The target is a DUF4160 domain-containing protein from Pseudomonadota.

Target sequence: MPTISMFYGIVIRLYFYDDERYKLPHIHAKYQDHEASFSILDGTVLSGSIPVPKTRLVQAWIEIHRESL

Starting antibody Fv, numbered sequentially along each chain: VH: QVQLVQSGAEVKKPGASVKVSCKASGYTFTDYLINWVRQAPRQGLEWMGMILPLDGIARYAQKFKDRVTMTRDTSTSTVYMELSSLRSEDTAVYYCARTRFTGKGPIVIAYWGQGTLVTVSS VL: DIVMTQTPLSLSVTPGQPASISCRSSESLLSSNGKNFLYWYLHKPGQPPQLLIYLGSNRLSGVPDRFSGSGSGTDFTLKISRVEAEDVGVYYCMQNRKGTHTFGGGTKVEIK

A model of the two together, with the target as the first chain:
Amino acid sequence: MPTISMFYGIVIRLYFYDDERYKLPHIHAKYQDHEASFSILDGTVLSGSIPVPKTRLVQAWIEIHRESL
Amino acid sequence: QVQLVQSGAEVKKPGASVKVSCKASGYTFTDYLINWVRQAPRQGLEWMGMILPLDGIARYAQKFKDRVTMTRDTSTSTVYMELSSLRSEDTAVYYCARTRFTGKGPIVIAYWGQGTLVTVSS
Amino acid sequence: DIVMTQTPLSLSVTPGQPASISCRSSESLLSSNGKNFLYWYLHKPGQPPQLLIYLGSNRLSGVPDRFSGSGSGTDFTLKISRVEAEDVGVYYCMQNRKGTHTFGGGTKVEIK
Repeated sequence: MPTISMFYGIVIRLYFYDDERYKLPHIHAKYQDHEASFSILDGTVLSGSIPVPKTRLVQAWIEIHRESL
Repeated sequence: QVQLVQSGAEVKKPGASVKVSCKASGYTFTDYLINWVRQAPRQGLEWMGMILPLDGIARYAQKFKDRVTMTRDTSTSTVYMELSSLRSEDTAVYYCARTRFTGKGPIVIAYWGQGTLVTVSS
Repeated sequence: DIVMTQTPLSLSVTPGQPASISCRSSESLLSSNGKNFLYWYLHKPGQPPQLLIYLGSNRLSGVPDRFSGSGSGTDFTLKISRVEAEDVGVYYCMQNRKGTHTFGGGTKVEIK
């Protein structure tokens, strides 16, 4: 799974996964020792957690980039 | 406190372009989407697009896609909306607006600039 | 783009009486975690629009409890249990389910 963006210590990877856990396209965001998965379709947190300020930035990033993902 | 201060009113001729500025303060400029919304006289609100100042990437409403450009200058914490090939129906008040996070859910337009009247007269 | 259809176009309400505004979307606004990407705004004369309700039913801090939002999927309602003079203005629903935004056509609320 390639890294598709890095900013403010956040590493973003794109997942196209057929596993029953992730039936929708999603991204994986890692920040320090935290990580979370996000729905590309609506930006909601699917699993895990990263600090709230980083969650807000990832959700803004997903919203602006959705068409290119 | 969050503040968005827009440039002053403009009068333009059809076919010209207009560039409205929106200077942000009171928050981390790069981290929040800025939206542009307009309202023509006696009309409803109309979303034009949004920009993320972090990387300068914008998305536009389909109606404006060919005529609008949104940019930012991080050194002055300012976003710009440029609308080209102006027509009389582009006469409107133009608002910039910052998003607010609603917890773990999606972001929403919540903080508005004062508005900029653009008049296009033939 | 998701089309938002708002009814009625206007309301004239006796002070203290309830008001109800309907909003319908051309596509479901329901997210994968059960949240509706639907928002209600009030646009008073001479002021920028103000957010009242987010995610279908949540009141923004400082919004009076006489405002309530309900509905899911494609059909949503804003209710004002007792309309006051300060509630006069144009109410808009708005969606951002897929990132792009669309507003409803607006509902003008007046006091009679």

Every structure here is a prediction, and every binding outcome is computed from those structures rather than measured.

## Mutant 1

The starting design, our first template, has no reliable pose from which to read contacts. Does heavy L52→I + heavy R59→E strengthen its hold on the target?

Result: No, predicted binding gets weaker. These CDR-H2 changes leave the pose uncertain, so contacts cannot explain why.

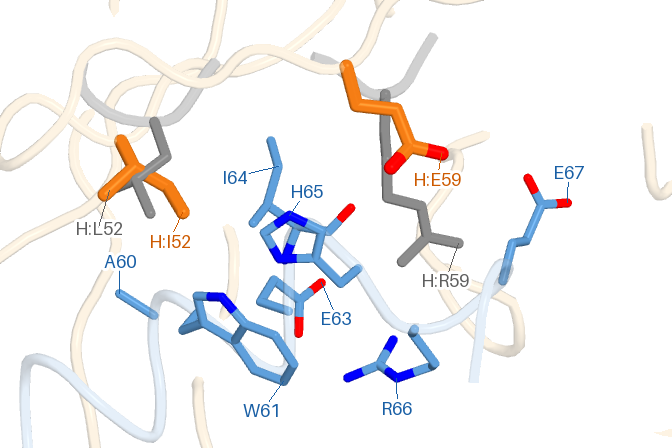
Heavy L52→I + heavy R59→E near target W61, I64 and R66, with old side chains gray, new ones orange and target residues blue. The close-ups each come from a single predicted structure, whose polar contacts are dashed; only those that persist from model to model count as bonds in the text.

## Mutant 2

Can heavy L52→I + light S32→T, two conservative changes, out-bind the template?

Result: No, it is predicted to fall short, again without a settled pose. Both losses share isoleucine, but neither isolates it.

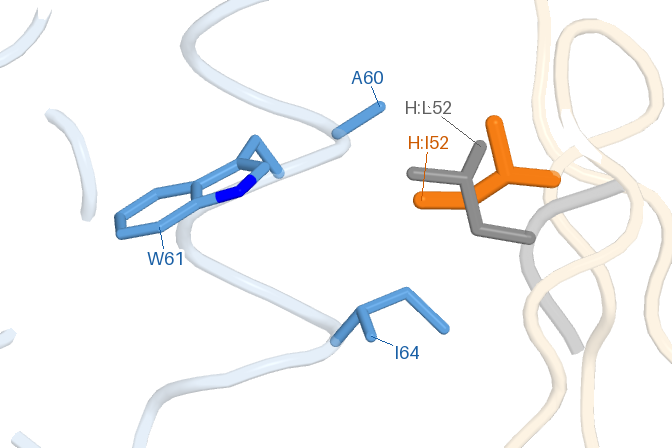
Heavy L52→I beside target A60, W61 and I64.

## Mutant 3

Would heavy L54→N + heavy R59→K, making one site polar and keeping the other positive, alter binding?

Result: Yes, it is modelled to bind more weakly. Its placement is too uncertain to suggest a cause.

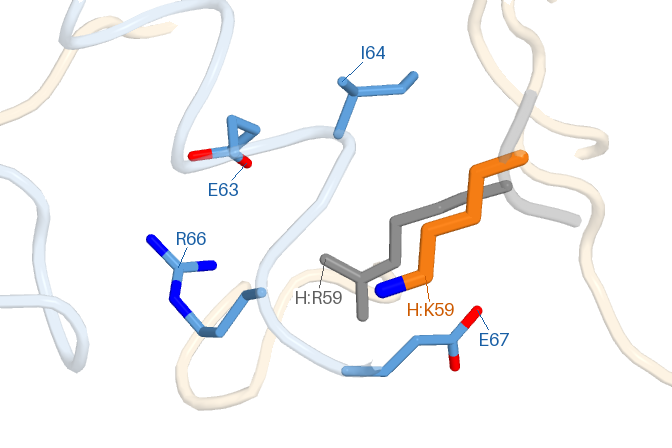
Heavy R59→K near target E63, I64, R66 and E67.

## Mutant 4

Is heavy L33→H + light N33→Q, changing each chain's first CDR, better, worse or the same for binding?

Result: Worse, by prediction. There are still no dependable contacts to interpret.

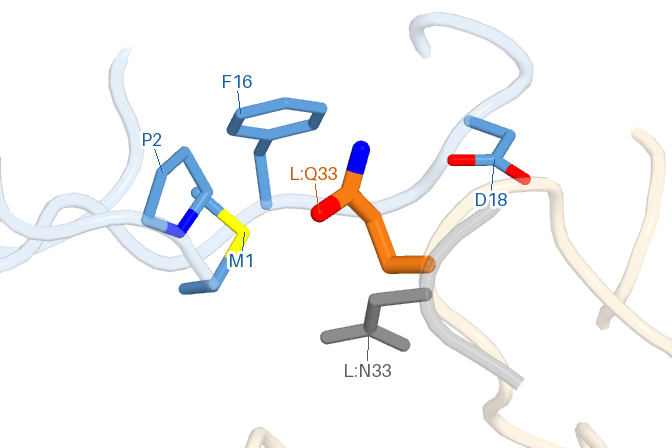
Light N33→Q near target M1, P2, F16 and D18, with the old binder laid onto the new pose.

## Mutant 5

Does heavy R59→Y + heavy G105→F, adding aromatic rings to CDR-H2 and CDR-H3, tighten the binder's grip?

Result: No, computed binding weakens, and the unresolved pose offers no explanation.

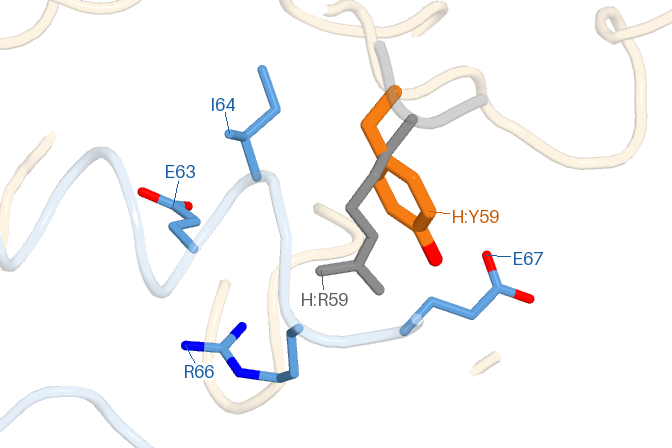
Heavy R59→Y near target E63, I64, R66 and E67.

## Mutant 6

Can heavy L52→F alone out-bind the template?

Result: Yes, it is predicted to, and it becomes the new template. A credible pose emerges, with heavy F52 resting against target A60, W61 and I64. The broad ring probably covers this hydrophobic helix face more fully than leucine does.

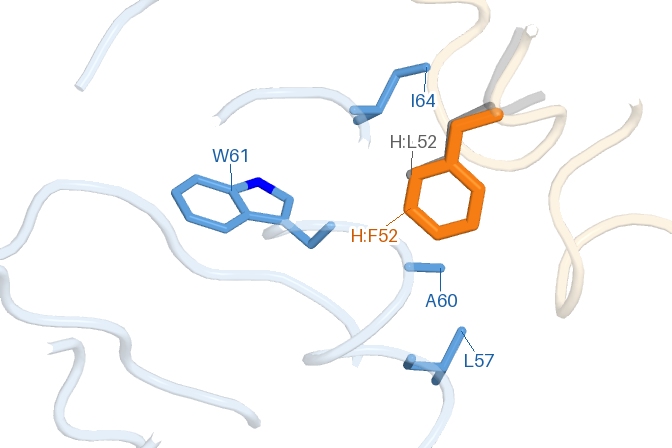
Heavy L52→F beside target L57, A60, W61 and I64.

## Mutant 7

Light N96, in CDR-L3, only grazes target E63. Would light N96→S make any difference to binding?

Result: Yes, predicted binding is weaker, and the pose becomes uncertain again. So faint a contact does not explain the loss.

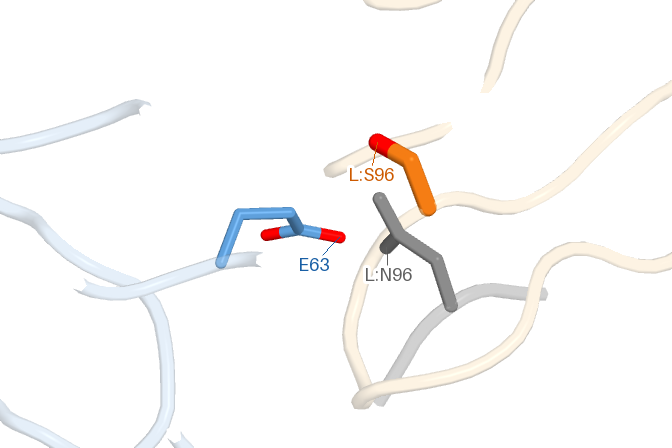
Light N96→S beside target E63.

## Mutant 8

In CDR-H3, heavy F101 lies against target V52, T55 and R56, while the heavy G105 backbone hydrogen-bonds to target Q59. Is heavy F101→R + heavy G105→A better, worse or the same?

Result: Far worse in predicted binding, with no reliable pose. Arginine may be repelled by target R56, and alanine may strain a turn that suits glycine. Either could be responsible.

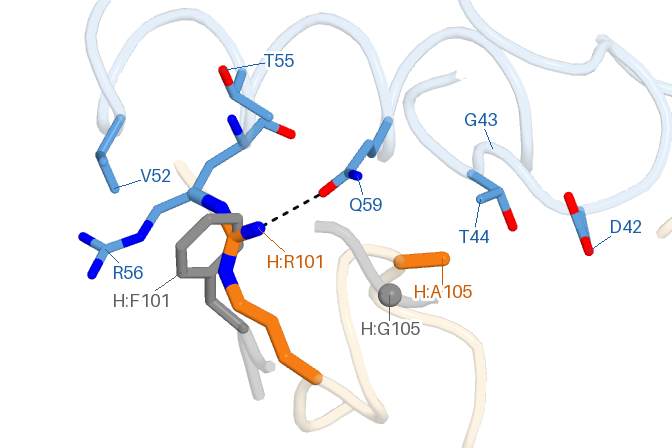
Heavy F101→R + heavy G105→A near target V52, T55, R56 and Q59.

## Mutant 9

Heavy F52 covers target A60, W61 and I64, and light N33 hydrogen-bonds to target D42 and T44. Does heavy F52→M + light N33→D strengthen binding?

Result: No, modelled binding weakens and the pose is unsettled. Methionine lacks the ring's flat surface, and aspartate would face the target's acidic D42, so both are plausible causes.

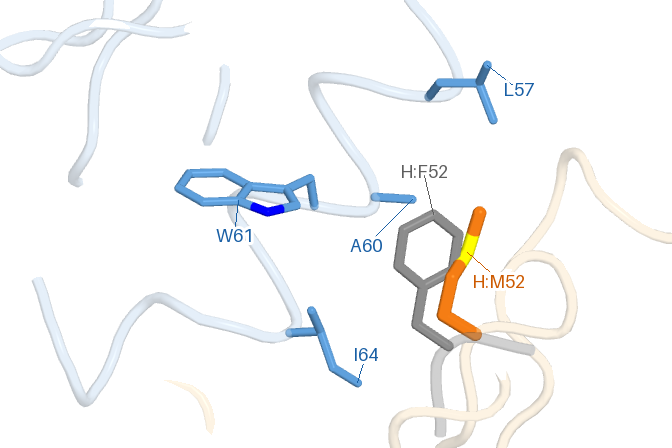
Heavy F52→M beside target L57, A60, W61 and I64.

## Mutant 10

Heavy R59 sits near another positive charge, target R66, and heavy P106 brushes target D42 and T44. Can heavy R59→G + heavy P106→M out-bind the template?

Result: No, it is predicted to fall far short, without a trustworthy pose. Adding glycine and removing proline may loosen both loops, outweighing any relief from repulsion.

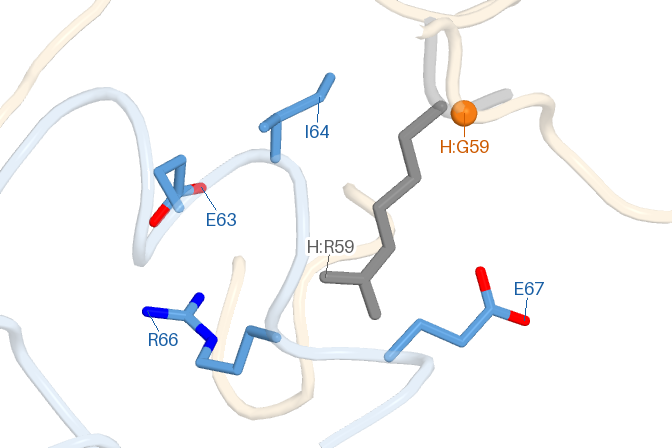
Heavy R59→G near target E63, I64, R66 and E67.

## Mutant 11

Heavy L54 leans on target F7 and Y8, while heavy G103 just reaches target Q59. Would heavy L54→F + heavy G103→D bind any differently?

Result: Yes, more weakly by prediction, and its placement is doubtful. The ring may fit poorly, or CDR-H3 may need glycine's flexibility.

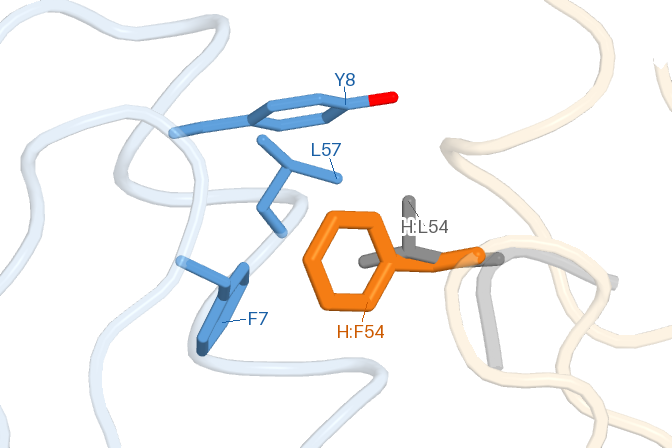
Heavy L54→F beside target F7, Y8 and L57.

## Mutant 12

Heavy D31 forms a salt bridge with target R56 and touches L57; heavy I107 meets target Q59, A60 and E63. Is heavy D31→K + heavy I107→L better, worse or the same?

Result: Worse, as computed. Heavy K31 touches target Y8 and L57 without the salt bridge, heavy L107 loses target E63, and heavy K104 loses its packing and backbone hydrogen bond with target V45. The charge reversal is a likely contributor, though it is not tested alone.

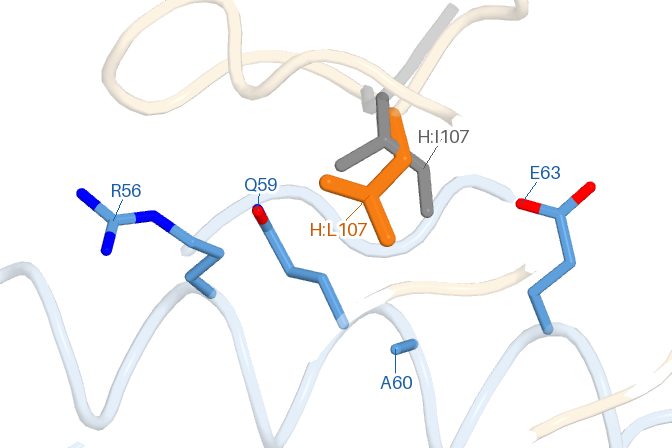
Heavy I107→L beside target R56, Q59, A60 and E63.

## Mutant 13

Light N33 hydrogen-bonds to target D42 and T44, and light G99 skims target E63 and R66. Does light N33→T + light G99→F strengthen the hold?

Result: Yes, predicted binding strengthens, and both changes enter the template. Light T33 trades those hydrogen bonds for contact with target L24, while light F99 settles against target E67. Elsewhere, heavy P106 meets target D42, light K35 hydrogen-bonds to target T44, and the light N96 backbone bonds to target R66. The gain may come from this broader fit.

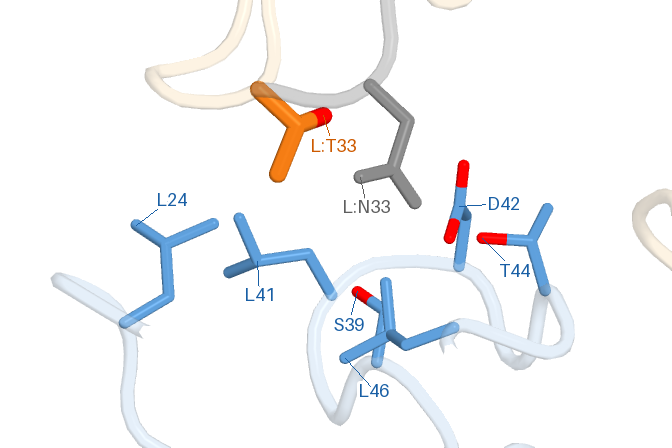
Light N33→T near target L24, D42 and T44.

## Mutant 14

Heavy L54 touches target F7 and Y8, and the light R97 backbone hydrogen-bonds to target R66. Can heavy L54→Y + light R97→E out-bind the template?

Result: No, it falls short in the prediction. Both positions keep their contacts, and heavy T30 and D31 gain hydrogen bonds to target Y8. However, heavy P106 loses its packing against target D42, and light K35 its bond to target T44. Losses on that target loop may outweigh the gains.

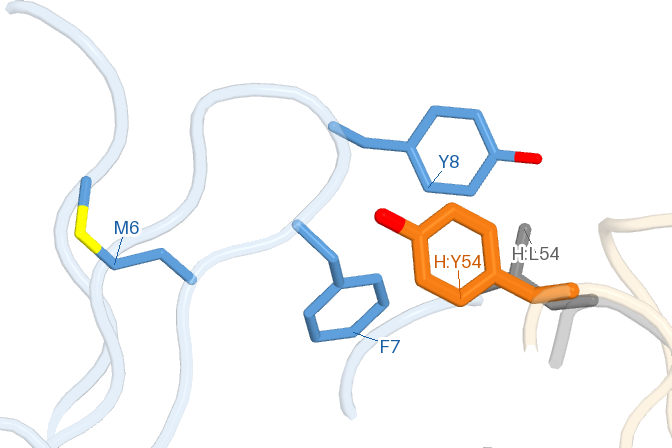
Heavy L54→Y beside target M6, F7 and Y8.

## Mutant 15

In CDR-L1, light K35 makes a salt bridge with target D42 and a hydrogen bond to T44, while light F37 rests on target L41 and D42. Would light K35→N + light F37→L alter binding?

Result: Yes, it is predicted to bind far more strongly and becomes the template. Light N35 hydrogen-bonds to target D42 and T44, and light L37 still touches target D42. Light S31 and T33 also gain hydrogen bonds to that aspartate. The smaller side chains may let the loop close around it, more than repaying the lost salt bridge and some lost CDR-H3 packing.

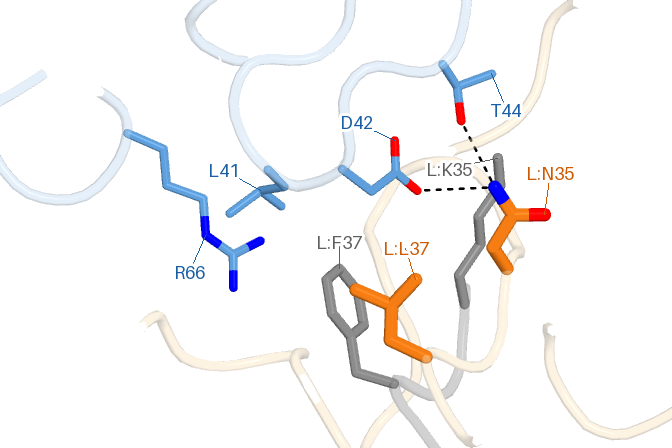
Light K35→N + light F37→L beside target L41, D42, T44 and R66.

## Mutant 16

Heavy L33 lies against target A60, E63 and I64, and heavy L54 against target F7 and Y8. Is heavy L33→T + heavy L54→W better, worse or the same?

Result: Worse, by prediction. Heavy T33 keeps target A60 and hydrogen-bonds to E63 but loses I64, while heavy W54 keeps the same partners. Despite new contacts nearby, reduced hydrophobic cover or tryptophan's bulk may be costly.

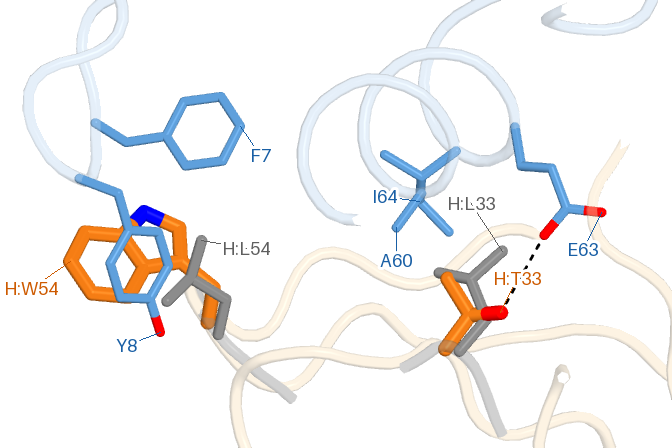
Heavy L33→T + heavy L54→W near target F7, Y8, A60, E63 and I64.

## Mutant 17

Light L37 sits against target D42. Does light L37→D strengthen binding?

Result: No, predicted binding gets far weaker. Light D37 puts a negative charge beside target D42, and light T33 loses its packing there. With just one change made, repulsion between the carboxylates is the likely cause.

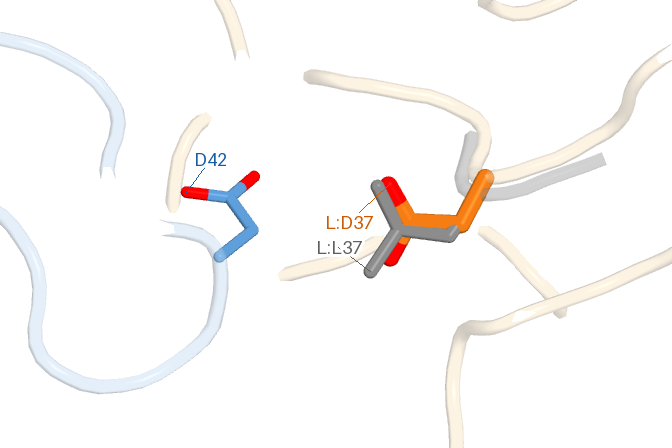
Light L37→D beside target D42.

## Mutant 18

Heavy L54 contacts target F7 and Y8, and light S32 contacts target L24. Can heavy L54→V + light S32→G out-bind the template?

Result: No, the prediction is roughly a tie, so the template stays. Heavy V54 keeps only target Y8, and light G32 merely grazes target L24 and L41. New packing, including heavy F52 against target L57, may offset the losses here and elsewhere.

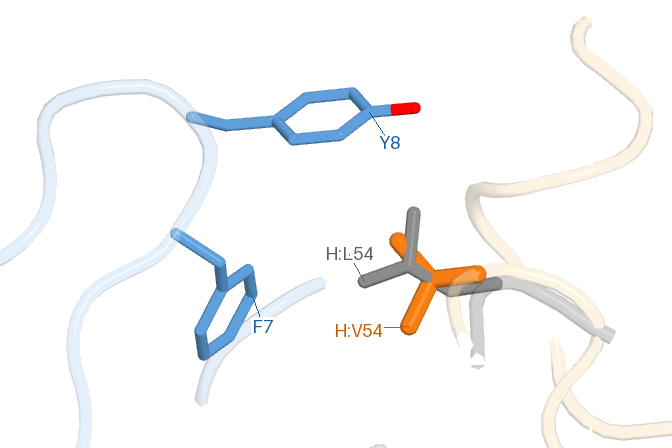
Heavy L54→V beside target F7 and Y8.

## What the target wants

The best design is mutant 15, predicted to bind far better than the start. It carries heavy L52→F + light N33→T + light K35→N + light F37→L + light G99→F.

Final sequence: VH: QVQLVQSGAEVKKPGASVKVSCKASGYTFTDYLINWVRQAPRQGLEWMGMIFPLDGIARYAQKFKDRVTMTRDTSTSTVYMELSSLRSEDTAVYYCARTRFTGKGPIVIAYWGQGTLVTVSS VL: DIVMTQTPLSLSVTPGQPASISCRSSESLLSSTGNNLLYWYLHKPGQPPQLLIYLGSNRLSGVPDRFSGSGSGTDFTLKISRVEAEDVGVYYCMQNRKFTHTFGGGTKVEIK

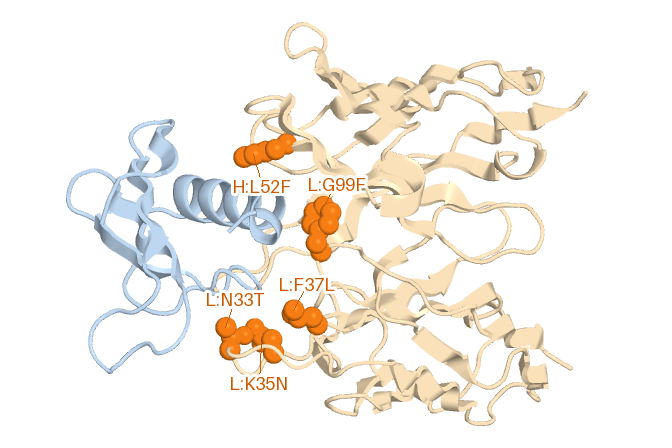
The whole final complex, with the target pale blue, the binder pale orange and side chains that differ from the start as orange spheres.

The predictions favor hydrophobic cover on the target helix at A60, W61 and I64. Phenylalanine at heavy 52, the only gain traced to a single change, supplies it alongside heavy L33 and M50. Around target R56, they favor an acid at heavy 31 and an aromatic ring at heavy 101. Near target Y8, a modest aliphatic residue seems sufficient at heavy 54; mutants with aromatics there all lose, though each carries a second change.

On the target loop at D42 and T44, the predictions favor compact, neutral hydrogen-bond donors at light 31, 33 and 35, with leucine at light 37. Light F99 adds packing against target E67, while backbone hydrogen bonds tie CDR-H3 to target V45 and Q59, and CDR-L3 to target R66.

Above all, the predictions argue against an acid beside target D42. They also disfavor serine at light 96 and, less certainly because the changes come in pairs, positive charges near target R56 and replacement of heavy R59 or of CDR-H3's glycines and proline.